# Substitutions in a minibinder against a beetle TIL domain-containing protein

The starting design is a 68-residue, three-helix minibinder that lays its second helix across a TIL domain-containing protein from *Zophobas morio*.

Target sequence: MDYKFILFLILFSIIWKTSTAIECGENEEPTDCLDPCLPTCLQPYHVTCNFFVCNEGCQCKPGFLRSGPGESCIAPTECGAYCLENQEYTSCGSECPDTCTLRNQKCTDNCVMGCYCKKNYILDWLMGECILEESCFLAS

Starting binder sequence: MTAMETLEALMEKLEKKRDKLTADELKERFYRIMSYLYENYDMSEEEKKKYEKILKDFVDEQIKIKNQ

Co-folded model of the target and the binder:
């Protein structure tokens, strides 16, 4: 029995097993605790969900954003093609834009690339759309 | 508004937008709405579980309706 053939079968089995581990798409990486509120092109700024959910899943590698929920991970410079109605792409948006329910937040002057509400619109974060301020449903 | 009244109002808005949202977008709204309730209402652990189940069942139903 040829040792080279046996080693080939062993190496093939090892490769096969490692290839069948959790697989993520292009520009994605596995995580043990997928944050369901990670930034996307449509909302490129950080928002923390105060909700305990840890499931295995795929997240974008550092430097990438999903074009939308459940969509591909792309470079932030490519987000402009995915902006929704009443949004526009900017290379230097706020880390903490106003929303219907959160106003006048203070954050650093760092630029964030992605889709932001056009002038005179405000984000309804709960519904994921840019609307006129008088249309905000929940305003405390 | 109570937490339950807020939840019911948000579910009504979400139902009206169901056909304009994907299943993945609907699942994302579950987490956003629950986060909002956590931030804005002082809920017991029992209340948290109750509202999580109500909203989860509602979102799952909306996804099922979309797939029909």
């Amino acid at each position: 029995m040829d040792y080279k053939f046996i080693l080939f079968l062993i190496l093939f089995s090892i490769i096969w097993k490692t290839s069948t581990a959790i697989e993520c798409g292009e520009n994605e990486e596995p995580t043990d605790c997928l944050d369901p509120c990670l930034p996307t092109c449509l909302q490129p700024y950080h928002v923390t969900c105060n909700f305990f959910v840890c499931n295995e899943g795929c997240q974008c590698k550092p430097g990438f954003l999903r074009s939308g929920p459940g969509e591909s991970c792309i470079a932030p410079t490519e987000c402009g093609a995915y902006c929704l109605e009443n949004q526009e792409y900017t290379s230097c948006g706020s880390e903490c834009p106003d929303t219907c329910t959160l106003r006048n937040q203070k954050c650093t002057d760092n630029c964030v690339m992605g889709c932001y509400c056009k002038k005179n619109y405000i984000l309804d974060w709960l519904m994921g759309e840019c609307i006129l301020e008088e249309s905000c449903f929940l305003a405390s | 508004m109570t937490a339950m009244e807020t939840l019911e109002a948000l579910m009504e808005k979400l139902e009206k937008k169901r056909d304009k949202l994907t299943a993945d977008e609907l699942k994302e709204r579950f987490y956003r709405i629950m986060s909002y309730l956590y931030e804005n209402y002082d809920m017991s652990e029992e209340e948290k579980k109750k509202y999580e189940k109500i909203l989860k069942d509602f979102v799952d139903e909306q996804i099922k309706i979309k797939n029909q």

Helix 2 spans three target patches, mostly loops: one around Phe51, one at Pro69 and Gly70, and one from Trp125 to Met127. Helix 1 shares this last patch and reaches target Glu129, Phe137 and Leu138, while helix 3 touches target Phe51.

All structures and binding outcomes here come from computation, not measurement. Each variant is made from the running best, initially the starting design, and compared with it. Substitutions are always in the binder.

## Leu10→Tyr

Leu10, in helix 1, rests against target Leu126 and Leu138. With Leu10→Tyr, this binder is predicted to grip the target far worse, and the substitution is dropped. No reliable pose emerges; the larger ring may not fit among its present neighbours.

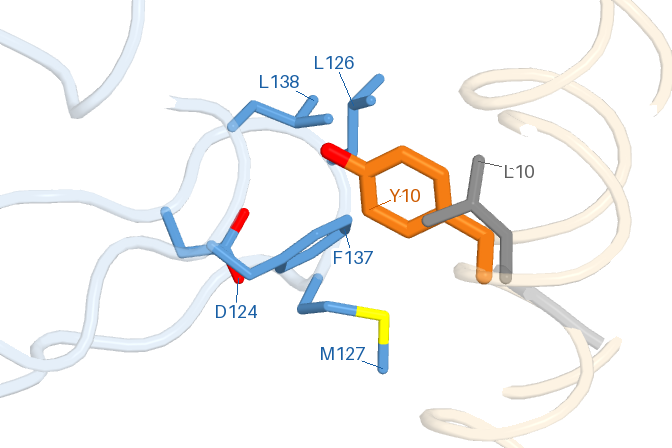
Leu10→Tyr, with the old side chain in gray, the new one in orange, and target residues including Leu126 and Leu138 in blue. Only one of the repeated predictions is pictured each time, with dashes for its possible hydrogen bonds; only those that persist from model to model count as bonds in the text.

## Glu25→Pro, Arg29→Met and Glu39→Asp

Along helix 2, Glu25 touches target Pro69, Arg29 hydrogen-bonds to the backbone of target Leu126 and Met127, and Glu39 grazes target Asn50. Against the running best, this variant is predicted to bind far more weakly, and it is discarded. Its placement is uncertain. Methionine cannot make arginine's hydrogen bonds and proline constrains the backbone, so either could contribute.

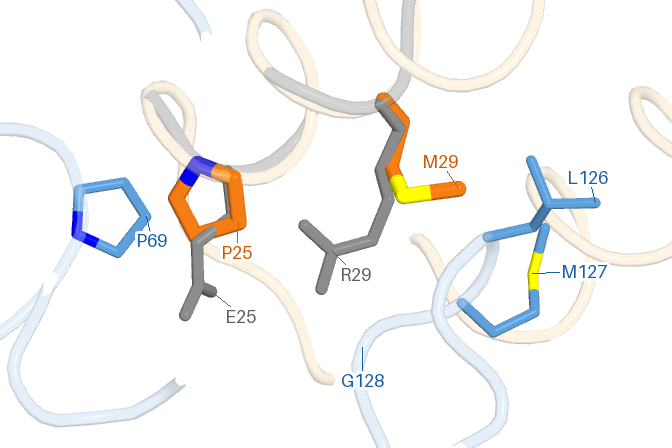
Arg29→Met and Glu25→Pro, overlaid on the earlier pose, near target Pro69, Leu126 and Met127.

## Tyr31→His

Tyr31, in helix 2, nestles among target Pro36, Phe51 and Val53. With Tyr31→His, predicted binding goes down sharply, so tyrosine stays. The model finds no dependable pose. Histidine is smaller and more polar, and probably covers this nonpolar patch poorly.

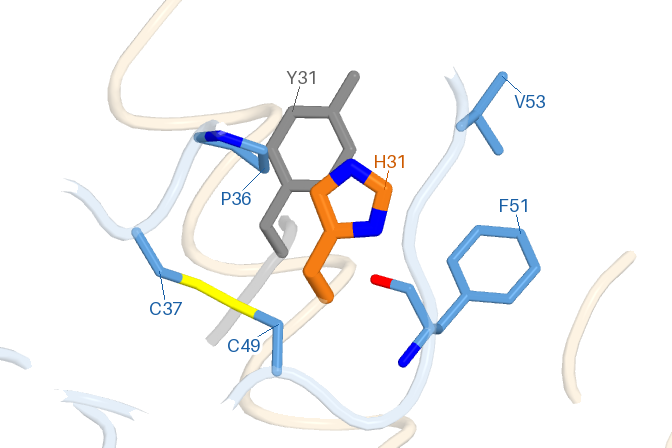
Tyr31→His beside target Pro36, Phe51 and Val53.

## Leu21→Tyr

Leu21, in the loop between helices 1 and 2, makes no lasting target contact. With Leu21→Tyr, the binder is expected to grip far worse, and the starting design stands. The variant cannot be placed reliably, and the contacts do not explain the loss.

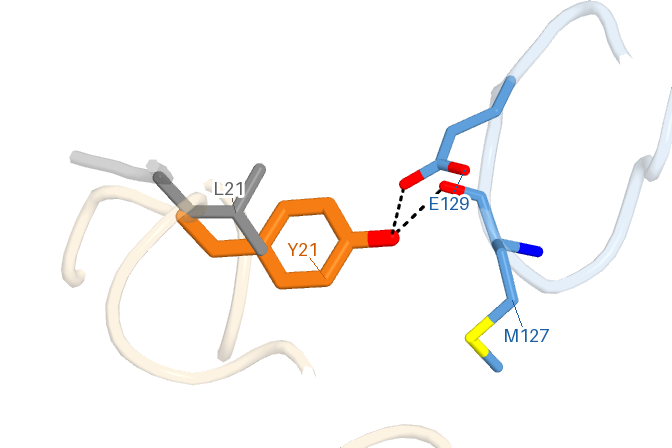
Leu21→Tyr near target Met127 and Glu129.

## Lys13→Tyr, Glu25→Trp and Arg29→Ile

Lys13, in helix 1, lies against target Met127 and Phe137; Glu25 meets target Pro69, and Arg29 bonds to the target backbone. Compared with the running best, this variant binds more weakly in the prediction and is not kept.

The pose shifts. Tyr13 hydrogen-bonds to target Asp124, Trp25 spans target Pro69 and Met127, and Ile29 touches target Leu126. The new packing may not repay the loss of arginine's hydrogen bonds.

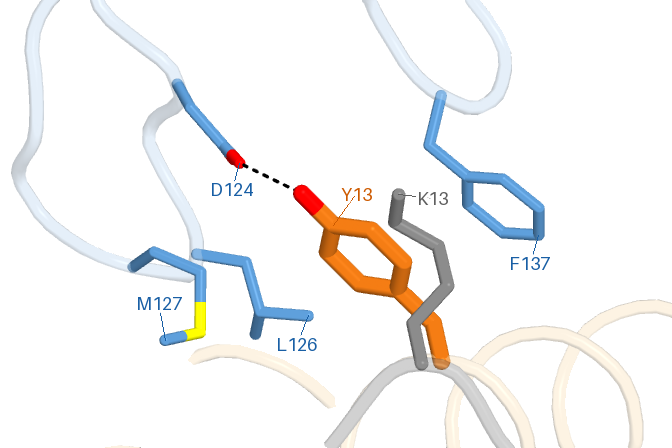
Lys13→Tyr among target Asp124, Leu126, Met127 and Phe137.

## Thr6→Tyr, Arg29→Tyr, Arg32→Phe and Ser35→Ile

Thr6, in helix 1, brushes target Leu138. In helix 2, Arg29, Arg32 and Ser35 all hydrogen-bond to the target backbone, and Arg32 also bonds to target Gln43. With these substitutions, computed binding falls steeply, and none is retained. No clear pose remains, plausibly because several hydrogen-bonding side chains give way to bulky, largely nonpolar ones at once.

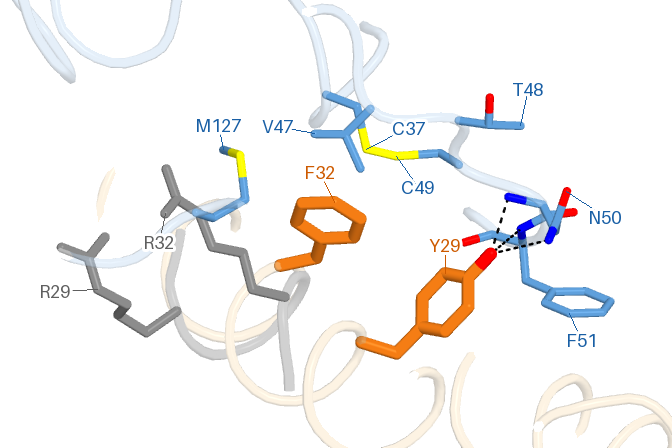
Arg32→Phe and Arg29→Tyr, with target Cys49, Phe51 and Met127.

## Leu10→Arg, Arg29→Leu, Arg32→Pro and Met34→Gly

Leu10 touches target Leu126 and Leu138, the two arginines hold the target backbone from Trp125 to Met127, and Met34, in helix 2, leans on target Phe51. With these changes, the binder's modelled grip is far worse, and the variant is rejected. Its position is unresolved. Proline and glycine probably destabilize helix 2, while Arg10 brings charge to a nonpolar site.

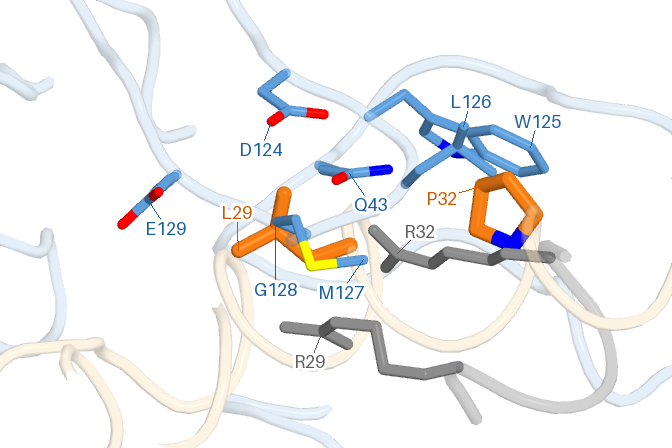
Arg32→Pro and Arg29→Leu, superposed on the earlier pose, near target Gln43, Trp125 and Met127.

## Glu25→Trp, Glu28→Ser, Arg29→Ile and Glu52→Gln

In helix 2, Glu25 contacts target Pro69, Glu28 skims target Pro36 and Pro69, and Arg29 bonds to the target backbone. Glu52, in helix 3, touches target Phe51. Relative to the running best, the variant is predicted to bind more weakly and is set aside.

Trp25 reaches target Leu42, Pro69 and Gly128 and bonds to the backbone of target Met127. Ser28 has no stable contact, and Gln52 stays on target Phe51. Ile29 merely rests on target Met127, again suggesting that arginine's bonds are hard to replace.

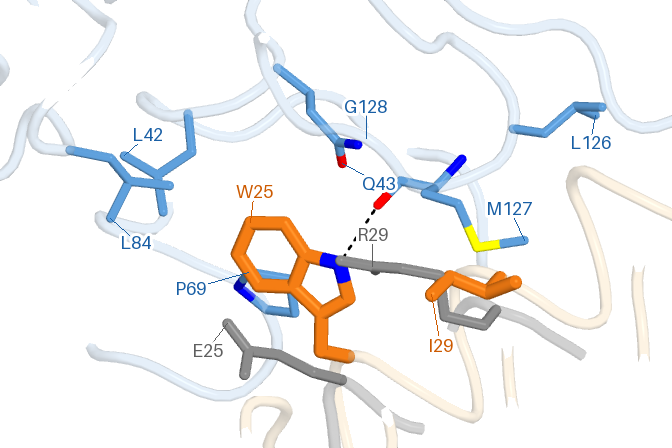
Glu25→Trp and Arg29→Ile near target Leu42, Pro69 and Met127.

## Leu10→Tyr, Leu21→Tyr and Arg32→Val

Leu10 sits on target Leu126 and Leu138, Leu21 has no steady partner, and Arg32 bonds to target Gln43 and the Trp125 backbone. With this combination, predicted binding goes up, and the variant becomes the running best.

Tyr10 covers target Leu126 and Met127, Tyr21 lies against Met127 and bonds to its backbone, and binder Val32 and Ile33 meet target Leu126. Binder Arg29 gives up its bond to Met127 and takes over Arg32's former hydrogen-bond partners. Each tyrosine is unfavorable alone, so the substitutions appear to cooperate: valine may make room for Arg29 to move, freeing the target backbone for Tyr21.

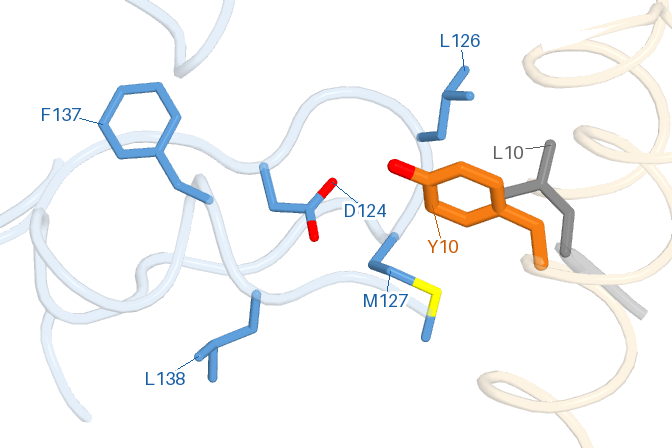
Leu10→Tyr among target Leu126, Met127, Phe137 and Leu138.

## Tyr10→Met, Lys13→Arg and Tyr21→Leu

All three outgoing residues touch target Met127, and Tyr21 also bonds to its backbone. Against the running best, this variant is expected to bind far more weakly, so all three stay. No trustworthy pose is found. Removing both rings probably undoes their shared hold on this loop, although Arg13 may also contribute.

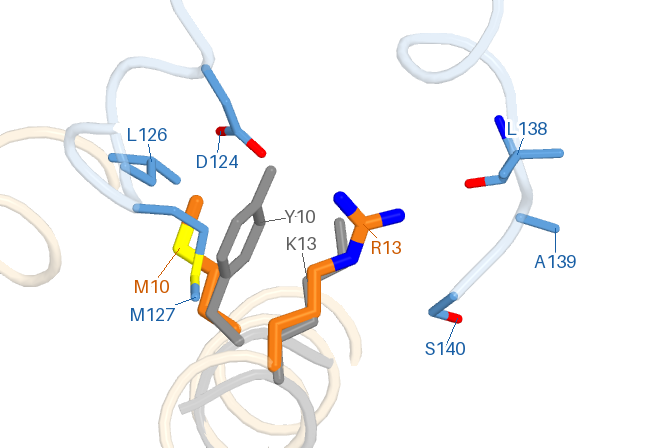
Lys13→Arg and Tyr10→Met, overlaid on the earlier pose, near target Leu126, Met127 and Leu138.

## Met34→Lys, Ser35→Leu and Glu52→Phe

Met34 and Glu52 both contact target Phe51, while Ser35 bonds to the backbone of target Asn50. With these substitutions, modelled binding drops greatly, and the running best is unchanged. The pose is indeterminate. A charge beside the target's ring and a missing hydrogen bond are both plausible costs.

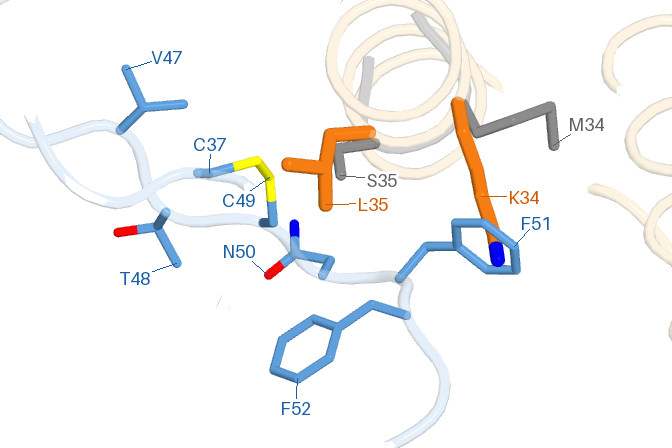
Ser35→Leu and Met34→Lys, superposed on the earlier pose, beside target Cys49, Asn50 and Phe51.

## Glu25→Ala, Ser35→Gln, Tyr38→Val and Phe58→His

In helix 2, Glu25 meets target Pro69, Ser35 bonds to the target Asn50 backbone, and Tyr38 touches target Phe51. Phe58, in helix 3, has no regular target contact. With these changes, the binder is predicted to grip better and becomes the running best.

Ala25 still touches target Pro69, and Gln35 keeps the backbone bond while reaching target Thr48. Val38 and His58 make no lasting contact, and binder Glu52 leaves target Phe51. Glutamine's longer polar side chain may help, but its share cannot be separated from the others.

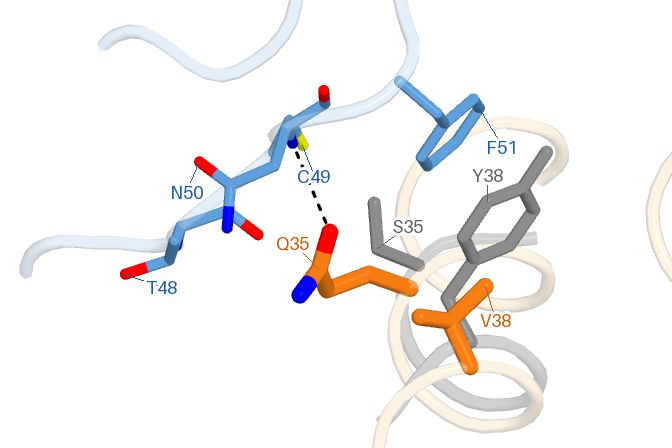
Ser35→Gln and Tyr38→Val beside target Thr48, Asn50 and Phe51.

## Met1→His, Leu14→Val and Asp24→Glu

The terminal Met1 touches target Ala139, Leu14 in helix 1 meets target Met127, and Asp24 in helix 2 lies against target Pro69 and Gly70. Compared with the running best, the variant is computed to bind far more weakly and is dropped. With no credible pose, the cause is unclear, though valine is shorter than leucine and less suited to a helix.

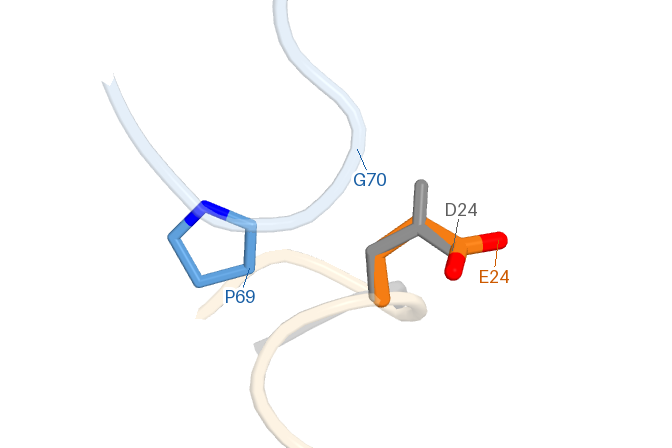
Asp24→Glu beside target Pro69 and Gly70.

## Lys13→Gln

Lys13, in helix 1, now rests on target Met127. With Lys13→Gln, predicted binding goes up, and this variant becomes the running best.

Gln13 keeps that contact. Binder Tyr10 extends to target Phe137 and Leu138, and binder Val32 trades target Leu126 for Trp125. The gain belongs to this one substitution, perhaps because a shorter, neutral neighbour lets Tyr10 settle into the nonpolar patch.

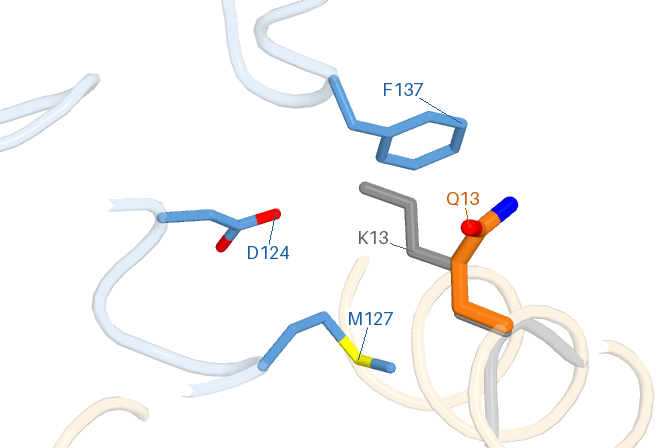
Lys13→Gln near target Asp124, Met127 and Phe137.

## Tyr31→Lys

Tyr31 now lies against target Pro36, Cys37, Phe51 and Phe52. With Tyr31→Lys, the binder's predicted grip is far worse, and tyrosine is kept. No convincing pose results. Like histidine, lysine probably offers too little nonpolar surface here, and its charge would be costly to bury.

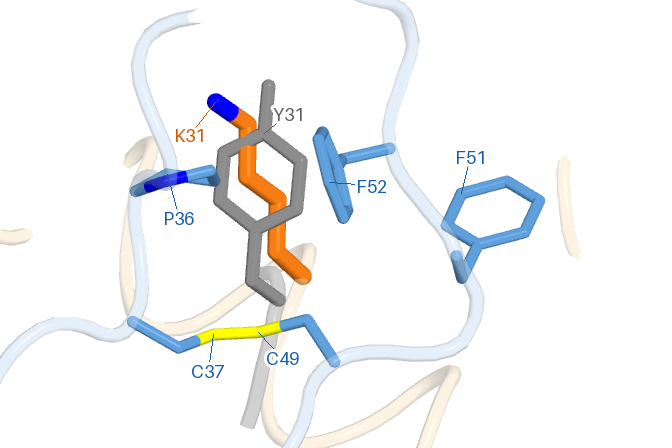
Tyr31→Lys among target Pro36, Cys37, Phe51 and Phe52.

## Leu14→Phe, Ala25→Gly, Glu28→Asn and Tyr36→His

Leu14 touches target Met127, Ala25 and Glu28 meet target Pro69, and Tyr36, in helix 2, covers target Leu126 and Leu138. Against the running best, this variant is predicted to bind far more weakly and is discarded. Its placement is unreliable. Glycine may loosen helix 2, and histidine may suit the two leucines poorly.

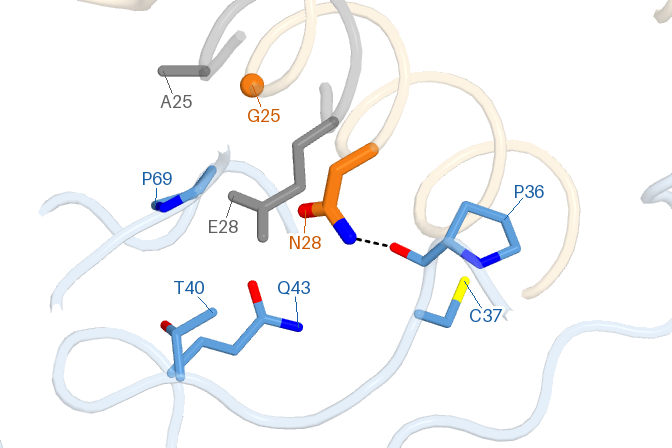
Glu28→Asn and Ala25→Gly near target Pro36, Gln43 and Pro69.

## Tyr10→Phe, Tyr31→Arg, Val32→Ile and Ile33→Val

Tyr10 spans target Leu126, Met127, Phe137 and Leu138, and Tyr31 occupies the target's Phe51 patch. Val32 touches target Trp125, and Ile33 target Leu126. With these substitutions, expected binding goes down sharply, and none is carried forward. No firm pose emerges. Arg31 is the likeliest cause, given the other replacements at that position, but it is not tested alone.

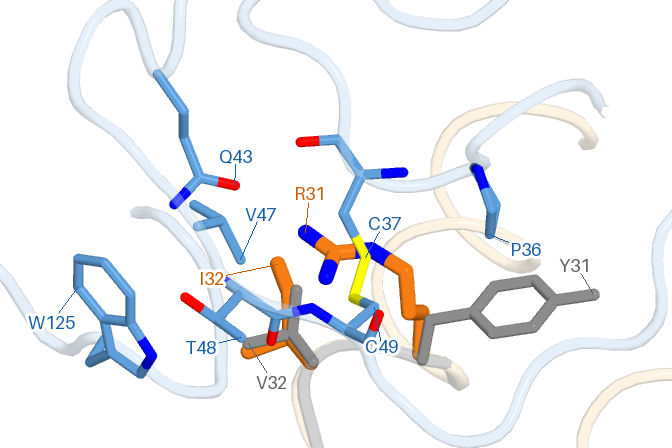
Tyr31→Arg and Val32→Ile, overlaid on the earlier pose, near target Pro36, Cys37 and Trp125.

## The final design and what the target wants

The overall best is the Lys13→Gln variant, which also carries Leu10→Tyr, Leu21→Tyr, Glu25→Ala, Arg32→Val, Ser35→Gln, Tyr38→Val and Phe58→His. It is predicted to bind far better than the starting design, with a confidently modelled interface.

Final binder sequence: MTAMETLEAYMEQLEKKRDKYTADALKERFYVIMQYLVENYDMSEEEKKKYEKILKDHVDEQIKIKNQ

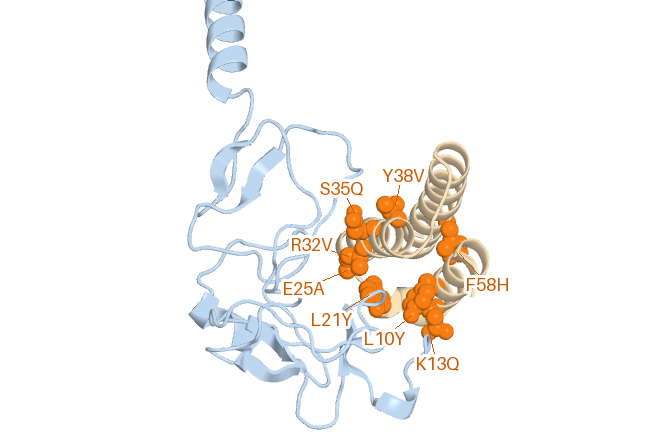
The final complex, with the target in pale blue, the binder in pale orange, and side chains that differ from the start as orange spheres.

The predictions favor covering two nonpolar target patches. Around target Phe51, binder Tyr31 is the best-supported requirement, joined by Phe30 and Met34. Around target Leu126 and Met127, the favored binder combination is Tyr10, Tyr21 and a small nonpolar Val32, introduced together, with neutral Gln13 and packing from Leu14, Ile33 and Tyr36.

They also favor hydrogen bonds to the target's loop backbone, from binder Tyr21, Arg29 and Gln35. Every variant lacking Arg29 fares worse, though each carries other substitutions too. At the edges, binder Lys17 and Lys20 form salt bridges with target Glu129, and a small Ala25 suffices against target Pro69.

The predictions argue against histidine or a positive charge at binder position 31, and against adding Tyr10 or Tyr21 alone. More tentatively, they disfavor proline or glycine in helix 2, and trading the hydrogen bonds at positions 29 and 35 for nonpolar bulk.